# Designing a minibinder for a blue copper protein

The surface this binder covered was a cluster of loops on a blue (type 1) copper domain-containing protein from Bacteroidota. It was mostly greasy, with methionines, valines, a leucine and a proline alongside a histidine and a glutamate. All structures and binding outcomes here were predicted by computer, and none was measured in the lab.

The target sequence, possibly one domain of the full protein: MLNVWVWGLFLPLIFRGYNPGTESKAPKIYTVEIREMKFVPAEIRVNKGDTIVWVNRDMVAHNVTEEKSKAWASPLLPVGKSWKMVASKNSAYFCSLHPVMKGRIAVQ

The 75-residue starting binder: ELKGQKFKYENKDFTIEMNADATEKEDDDGYAYLLEYTLHDKNKDKEEKGKIIVPAGFTYDDLKRLMKNIVKAYQ

Co-folded model of the target and the binder:
């Protein structure tokens, strides 16, 4: 009596939580909308090396300016324009045209 | 034509005045107007100033909505 076992699957490596190491090392792209005189979201939590894209969806021009030292700033962003930056450290920022508009980057 | 006109919006807590002392600016998308505002917080007796760059063709309804949005940002 011949026993016909069809099994070659001894490695549940993929099923035992083998991870190819793609989680936090791949840079992500985050979008912050500028609308209704606000940054949306006002605070964004990212990893160092992630890209943040600001998209002006308001009815007026804006910019994005680092608050403490002016270490970085976007150009003027007309309606519908966008600007991107790679996150490196915690930053508070604002629109220099409308200082009430504040945002924050939290680097994890 | 916006130059020389003043616009006001007021609620219980705030007054905002916009002065269309506009200099037309050309950019990649055509022309824009510079407006300046003064916001008065009546409860704190504080003033805030800011600049608004609007595209050509900005309507009065757009301006009313803009002034309300500015006030909301300070609340």
């Amino acid at each position: 009596m011949l026993n016909v076992w069809v099994w070659g699957l001894f490695l549940p490596l993929i099923f035992r939580g083998y991870n190819p190491g793609t989680e936090s090392k791949a840079p992500k792209i985050y979008t912050v909308e500028i609308r209704e005189m606000k940054f949306v979201p006002a605070e964004i939590r990212v990893n160092k090396g992630d890209t943040i894209v600001w998209v002006n969806r308001d009815m007026v021009a804006h910019n994005v300016t680092e608050e403490k030292s002016k270490a970085w700033a976007s150009p003027l962003l007309p309606v519908g324009k966008s600007w991107k930056m790679v996150a490196s450290k915690n930053s508070a920022y604002f629109c220099s045209l409308h200082p009430v508009m504040k945002g924050r980057i939290a680097v994890q | 034509e916006l130059k020389g006109q003043k616009f006001k919006y007021e609620n219980k807590d705030f007054t905002i005045e916009m002065n269309a002392d506009a200099t037309e600016k050309e950019d990649d998308d055509g022309y824009a107007y510079l407006l300046e505002y003064t916001l008065h917080d009546k409860n704190k007796d504080k003033e805030e100033k800011g600049k608004i760059i609007v595209p050509a063709g900005f309507t009065y309804d757009d301006l009313k909505r803009l002034m309300k949005n500015i006030v909301k940002a300070y609340q």

The binder's fourth strand made backbone hydrogen bonds to target Ala61, Leu97 and His98, while its helix rested against target Glu36, Met37, Met59, Val60 and Val100. A script chose the mutations, building each variant on the best binder so far, the incumbent.

1. Our model estimated that I52S with N69I boosted binding. On the fourth strand, Ile52 had leaned on target Val60 and His98. Serine kept the valine contact and hydrogen-bonded to the histidine, plausibly a better match for that polar ring. On the helix, Ile69 lay against target Glu36, as asparagine had. Neither mutation was tested alone, and both were carried forward.

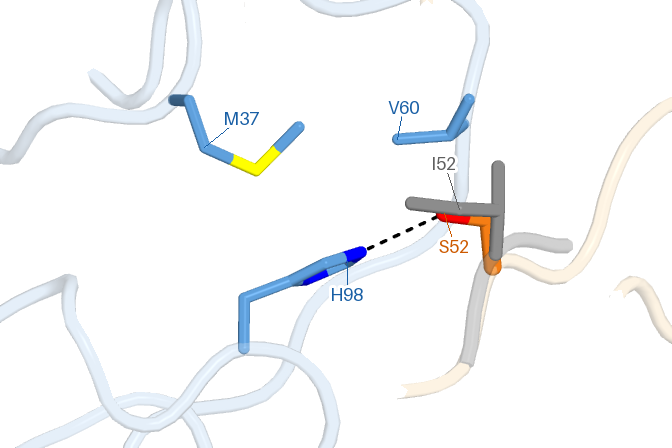
I52S beside target Met37, Val60 and His98, with the old side chain gray, the new one orange and target residues blue. The close-ups each come from a single predicted structure, whose polar contacts are dashed; the discussion ignores those that don't recur across predictions.

2. Y31G, S52M and Y74L appeared detrimental to predicted binding. The binder's loop residue Tyr31 had touched target Ala61, Pro78 and Val79 and hydrogen-bonded to that valine's backbone, all of which glycine gave up. Met52 reached target Met37 but lost the hydrogen bond to His98, while Leu74 on the helix still met target Val100. The missing polar contacts may have outweighed the new packing.

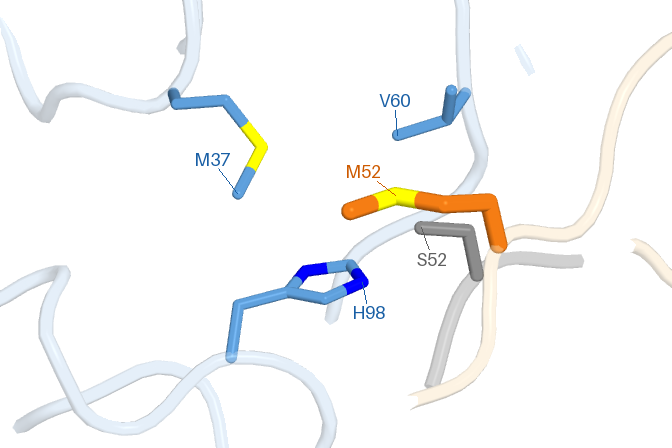
S52M with target Met37, Val60 and His98.

3. Engineered into the incumbent, Y31M, G50T and A73K loosened modelled binding. Met31 retained tyrosine's packing partners without its hydrogen bond. Thr50 on the strand and Lys73 on the helix bonded to the backbones of target Leu97 and Met37, respectively, but binder Lys51 lost its backbone pairing with that leucine. The new bonds may have come at the expense of the strand's alignment.

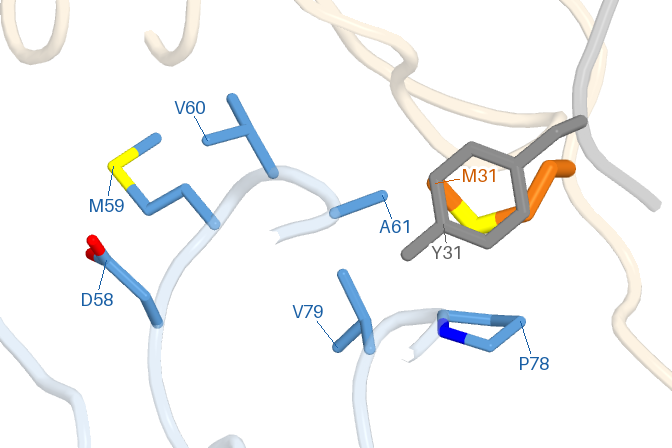
Y31M among target Asp58, Met59, Val60, Ala61, Pro78 and Val79.

4. The model estimated that K25E, E36Y, K51E and V54L strengthened binding. Binder positions 25 and 36 had no lasting contact with the target. Glu51 kept lysine's bonds to target Leu97 and His98, which ran through the binder's backbone, and Leu54 met target Val60 as valine had. The contacts did not explain the gain, but this variant became the incumbent.

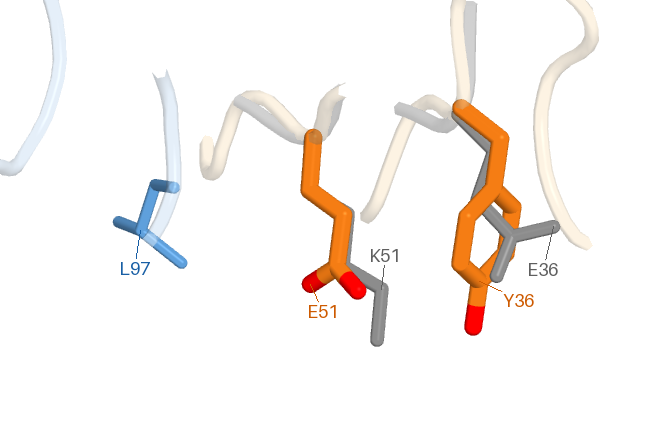
K51E and E36Y, with target Leu97.

5. G4N, D13N and D27S looked harmful to computed binding. These positions, in the binder's first strand and loops, did not engage the target before or after. Binder Ala73 lost touch with target Val100, though how the mutations might have caused that was unclear.

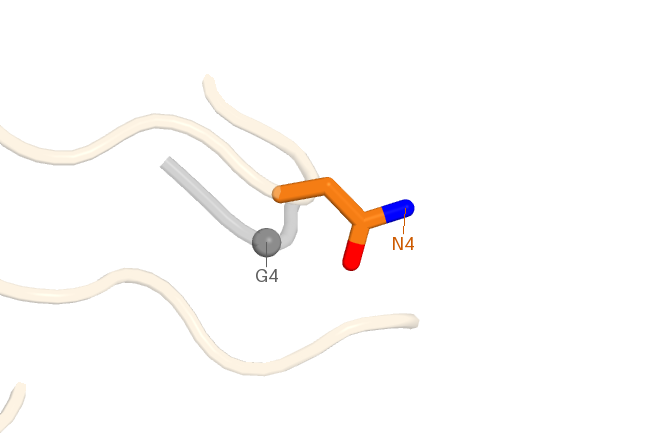
G4N, with no target residue near enough to draw.

6. Introduced together, K12D and L34N greatly loosened predicted binding. Neither loop position 12 nor third-strand position 34 held on to the target, and the only contact change was added packing between binder Glu51 and target Leu97. The interface offered no reason for so large a drop.

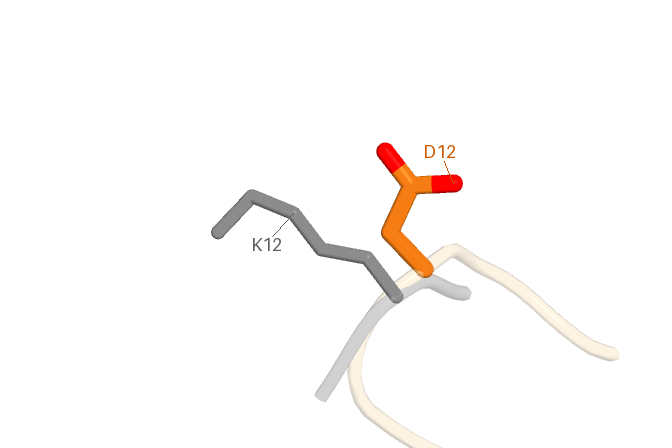
K12D, with no target residue in drawing range.

7. Our model estimated that E51Q, I53M, L66M and Y74F sharply diminished binding. Gln51 kept its backbone bonds, and Phe74 stayed on target Val100. However, Met53 lost the strand's backbone pairing with target Ala61, and helix position 66 left target Met59 and Val60 for Met37. Binder Arg65 also let go of target Met59, suggesting poorer coverage of that hydrophobic loop.

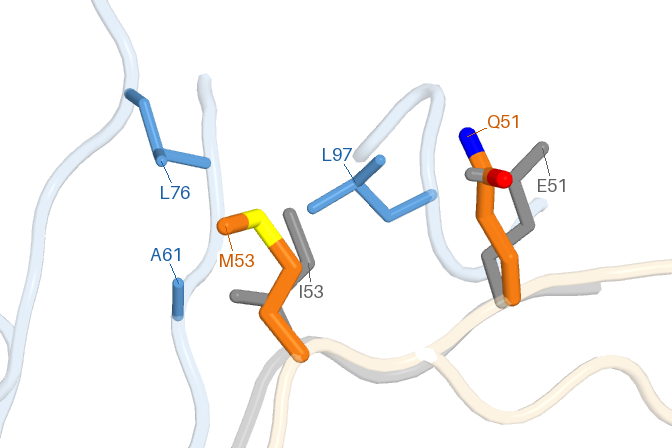
I53M and E51Q with target Ala61, Leu76 and Leu97.

8. Q5Y, L39Y and M67F appeared beneficial to predicted binding. These sites, on the first strand, third strand and helix, made no sustained target contact. Elsewhere, binder Glu48 and Glu51 settled against target Pro99 and Leu97, respectively, while binder Tyr37 eased off target His98. The new aromatic rings may have acted through the binder's own fold, and all three were kept.

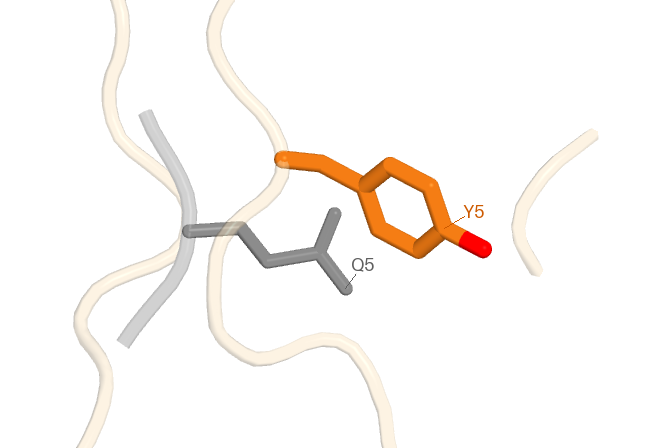
Q5Y, with the old binder laid onto the new pose and no target residue close enough to show.

9. Built into the new incumbent, L66E and A73W severely weakened modelled binding. On the helix, Leu66 had covered target Met59 and Val60, and Ala73 had sat against target Met37 and Val100. The model could not place this variant reliably, so its contacts were unknown. A charge on a greasy patch and a large ring in a small space were both plausible culprits.

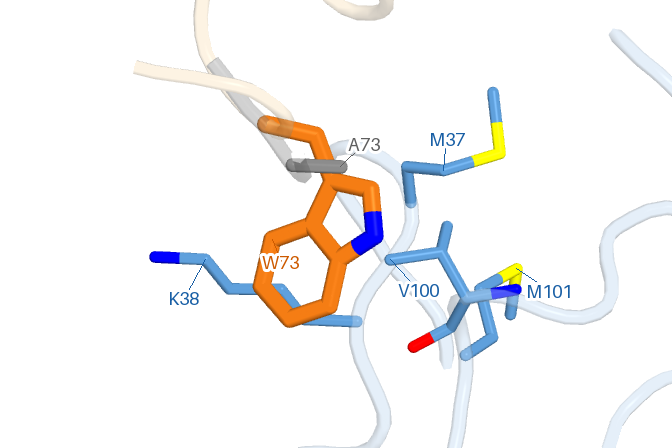
A73W with target Met37, Lys38, Val100 and Met101.

10. The model estimated that K8Y with T38I greatly reduced binding. Both strand positions lacked stable target contacts before and after. Binder Ile53 gained packing against target Ala61 and binder Ile69 lost target Met37, modest shifts that hardly accounted for the result.

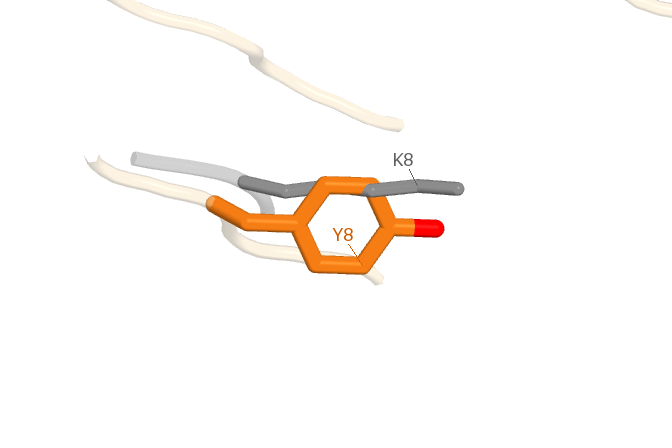
K8Y, with no target residue near enough to draw.

11. K12D, A32T and L34N together appeared inconsequential for predicted binding, and the incumbent stayed. None engaged the target, although binder Phe58 and Asp62 lost contact with target Val60 and Met59, respectively. K12D and L34N had fared much worse in variant 6, but the incumbent had since changed, so the loop mutation A32T could not be credited with a rescue.

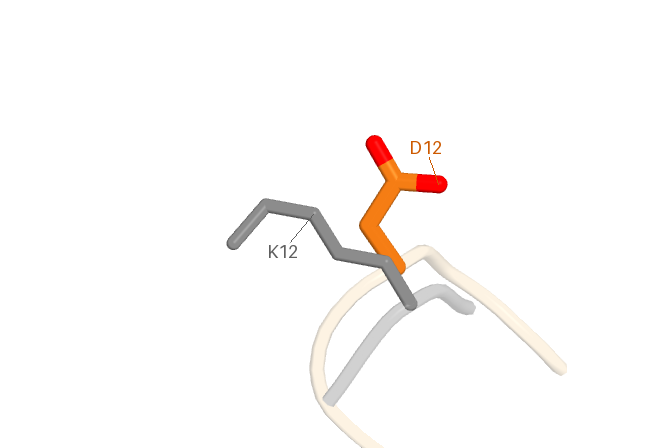
K12D, with no target residue close enough to show.

12. Added to the incumbent, Y37V, L54E, I69V and Y74L drastically loosened computed binding. Strand residues Tyr37 and Leu54 had only grazed the target, whereas Ile69 had rested on target Glu36 and Met37, and Tyr74 on target Val100. No trustworthy pose emerged. Shrinking several side chains while putting a charge near target Val60 may have cost too much hydrophobic contact.

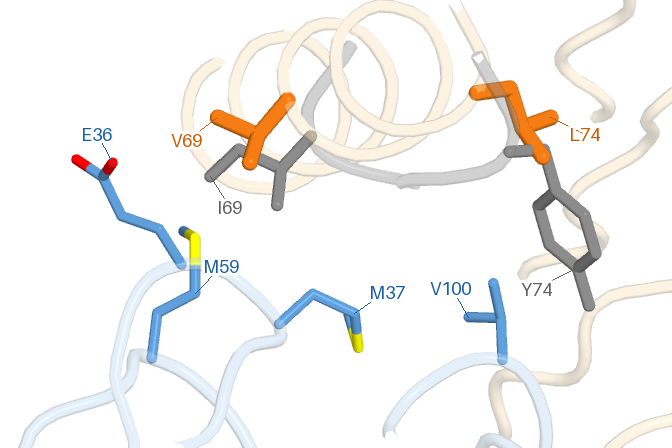
I69V and Y74L laid onto the earlier design's pose, with target Glu36, Met37, Met59 and Val100.

13. Our model estimated that K49R, E51R, P55G and L66I diminished binding. Arg49 only brushed the target, and Arg51 kept its backbone bonds but stopped packing against target Leu97. Gly55 gave up proline's contact with target Val79, Ile66 lost target Val60, and binder Ile53 came away from target Ala61 and Leu76. A floppier loop or a poorer helix fit could have been responsible.

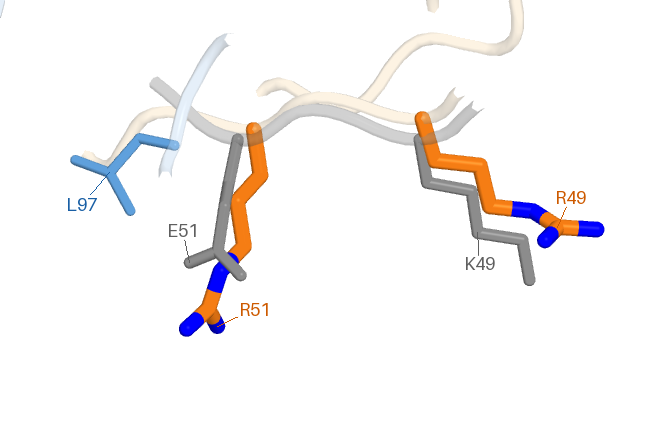
E51R and K49R beside target Leu97.

14. K46Y with L54V seemed to make little difference to modelled binding, and neither was kept. Position 46 on the fourth strand stayed out of the interface. Val54 met target Val60 more fully than leucine had, while binder Phe58 lost that same partner, perhaps an even trade.

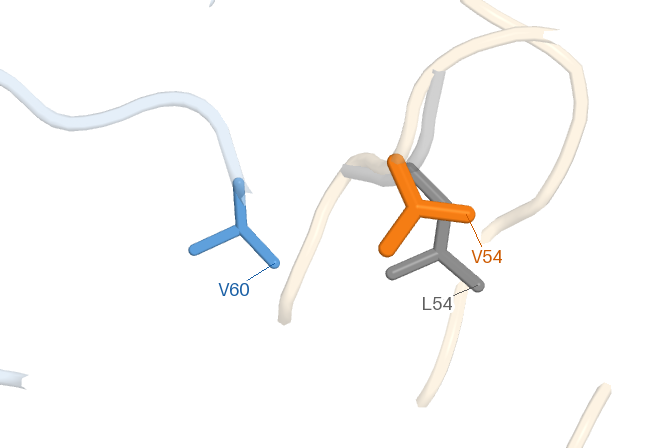
L54V next to target Val60.

15. Engineered into the incumbent, K49Q, G50K, R65V and A73L greatly weakened predicted binding. Binder Lys49 and Gly50 had skimmed the target loop around Pro99. On the helix, Arg65 had lain on target Met59, and Ala73 on target Met37 and Val100. The variant's placement was too uncertain to read, but crowding was a reasonable guess, since positions 50 and 73 had also grown in variant 3.

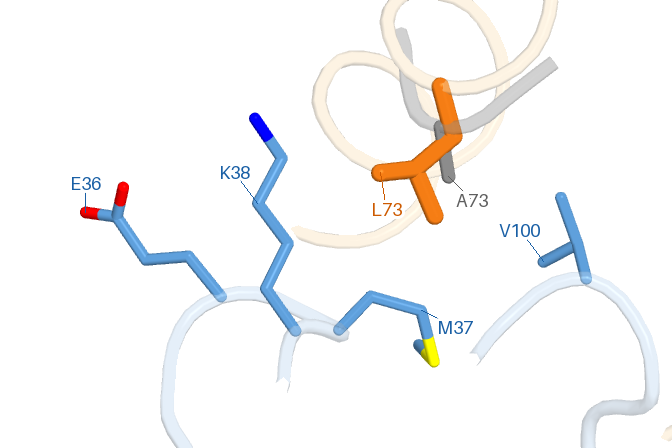
A73L laid onto the earlier design's pose, with target Glu36, Met37, Lys38 and Val100.

16. The model estimated that D13N, T38I and F58Y cut binding steeply. The binder's loop residue Phe58 had covered target Met59 and Val60, but tyrosine held neither, perhaps because its hydroxyl suited the greasy patch poorly. Binder Arg65 lost target Met59 too. The other two mutations lay outside the interface, yet each had featured in an earlier setback, so F58Y could not take sole blame.

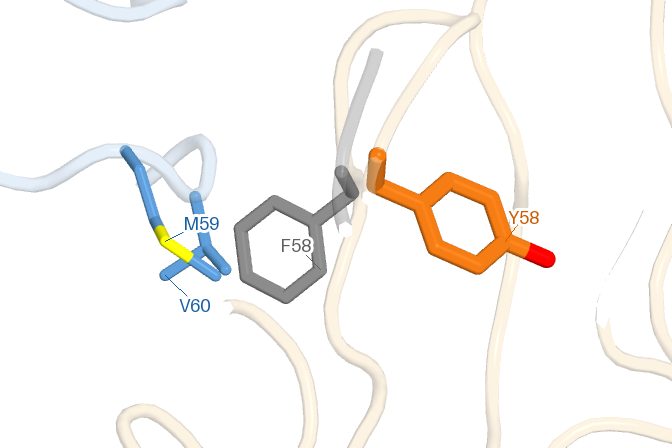
F58Y with target Met59 and Val60.

17. G4N with K8Y appeared beneficial to predicted binding, and both were kept. Neither first-strand position engaged the target. Binder Ile53 actually lost its hold on target Ala61 and Leu76, and binder Phe58 lost target Val60, leaving the gain unexplained. Each mutation had previously been in a losing variant with different companions.

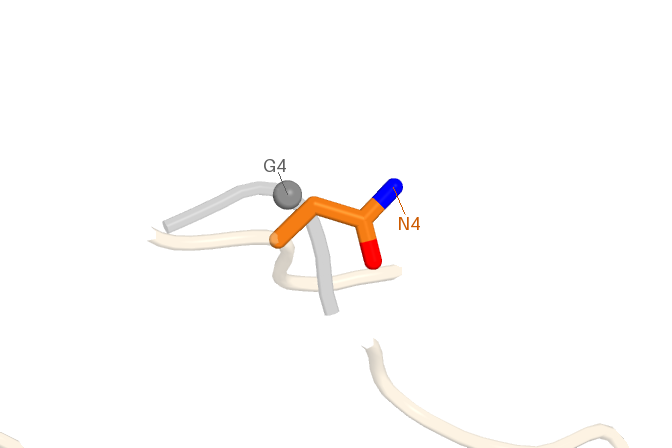
G4N, with no target residue in drawing range.

Variant 17 was the best design overall, with a confidently modelled interface and far better predicted binding than the start. It carried G4N, Q5Y, K8Y, K25E, E36Y, L39Y, K51E, I52S, V54L, M67F and N69I.

The final sequence: ELKNYKFYYENKDFTIEMNADATEEEDDDGYAYLLYYTYHDKNKDKEEKGESILPAGFTYDDLKRLFKIIVKAYQ

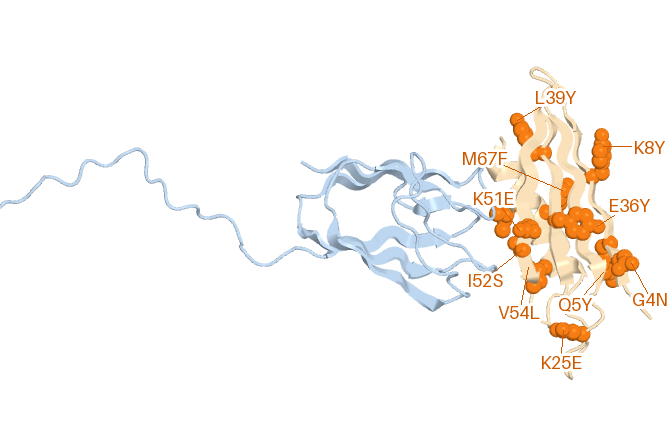
The final complex, with the target pale blue, the binder pale orange and side chains that differ from the start as orange spheres.

Against this target, the predictions favored a hydrogen-bonding strand beside a largely hydrophobic helix face. On the strand, binder Glu48 met target Pro99 and bonded to the backbone of target Val100. Position 51 bonded to target Leu97 and His98 through its own backbone, which several side chains allowed. Position 52 seemed best served by a small polar partner for target His98, such as serine.

The target's greasy residues called for nonpolar cover. Leucine or valine at binder position 54, together with Phe58, Leu66 and the long side chain of Arg65, covered target Met59 and Val60. Binder Ile69 and Ile70 covered target Met37, and binder Ala73 and Tyr74 covered target Val100.

Because mutations always came in groups, the warnings were tentative. The predictions disfavored variants that enlarged Gly50 or Ala73, put a charge at 54 or 66, or replaced the binder's Tyr31, Phe58, Leu66 or Tyr74. They favored keeping those residues while exploring positions away from the interface, where every accepted set of mutations added an aromatic side chain but results depended on the combination.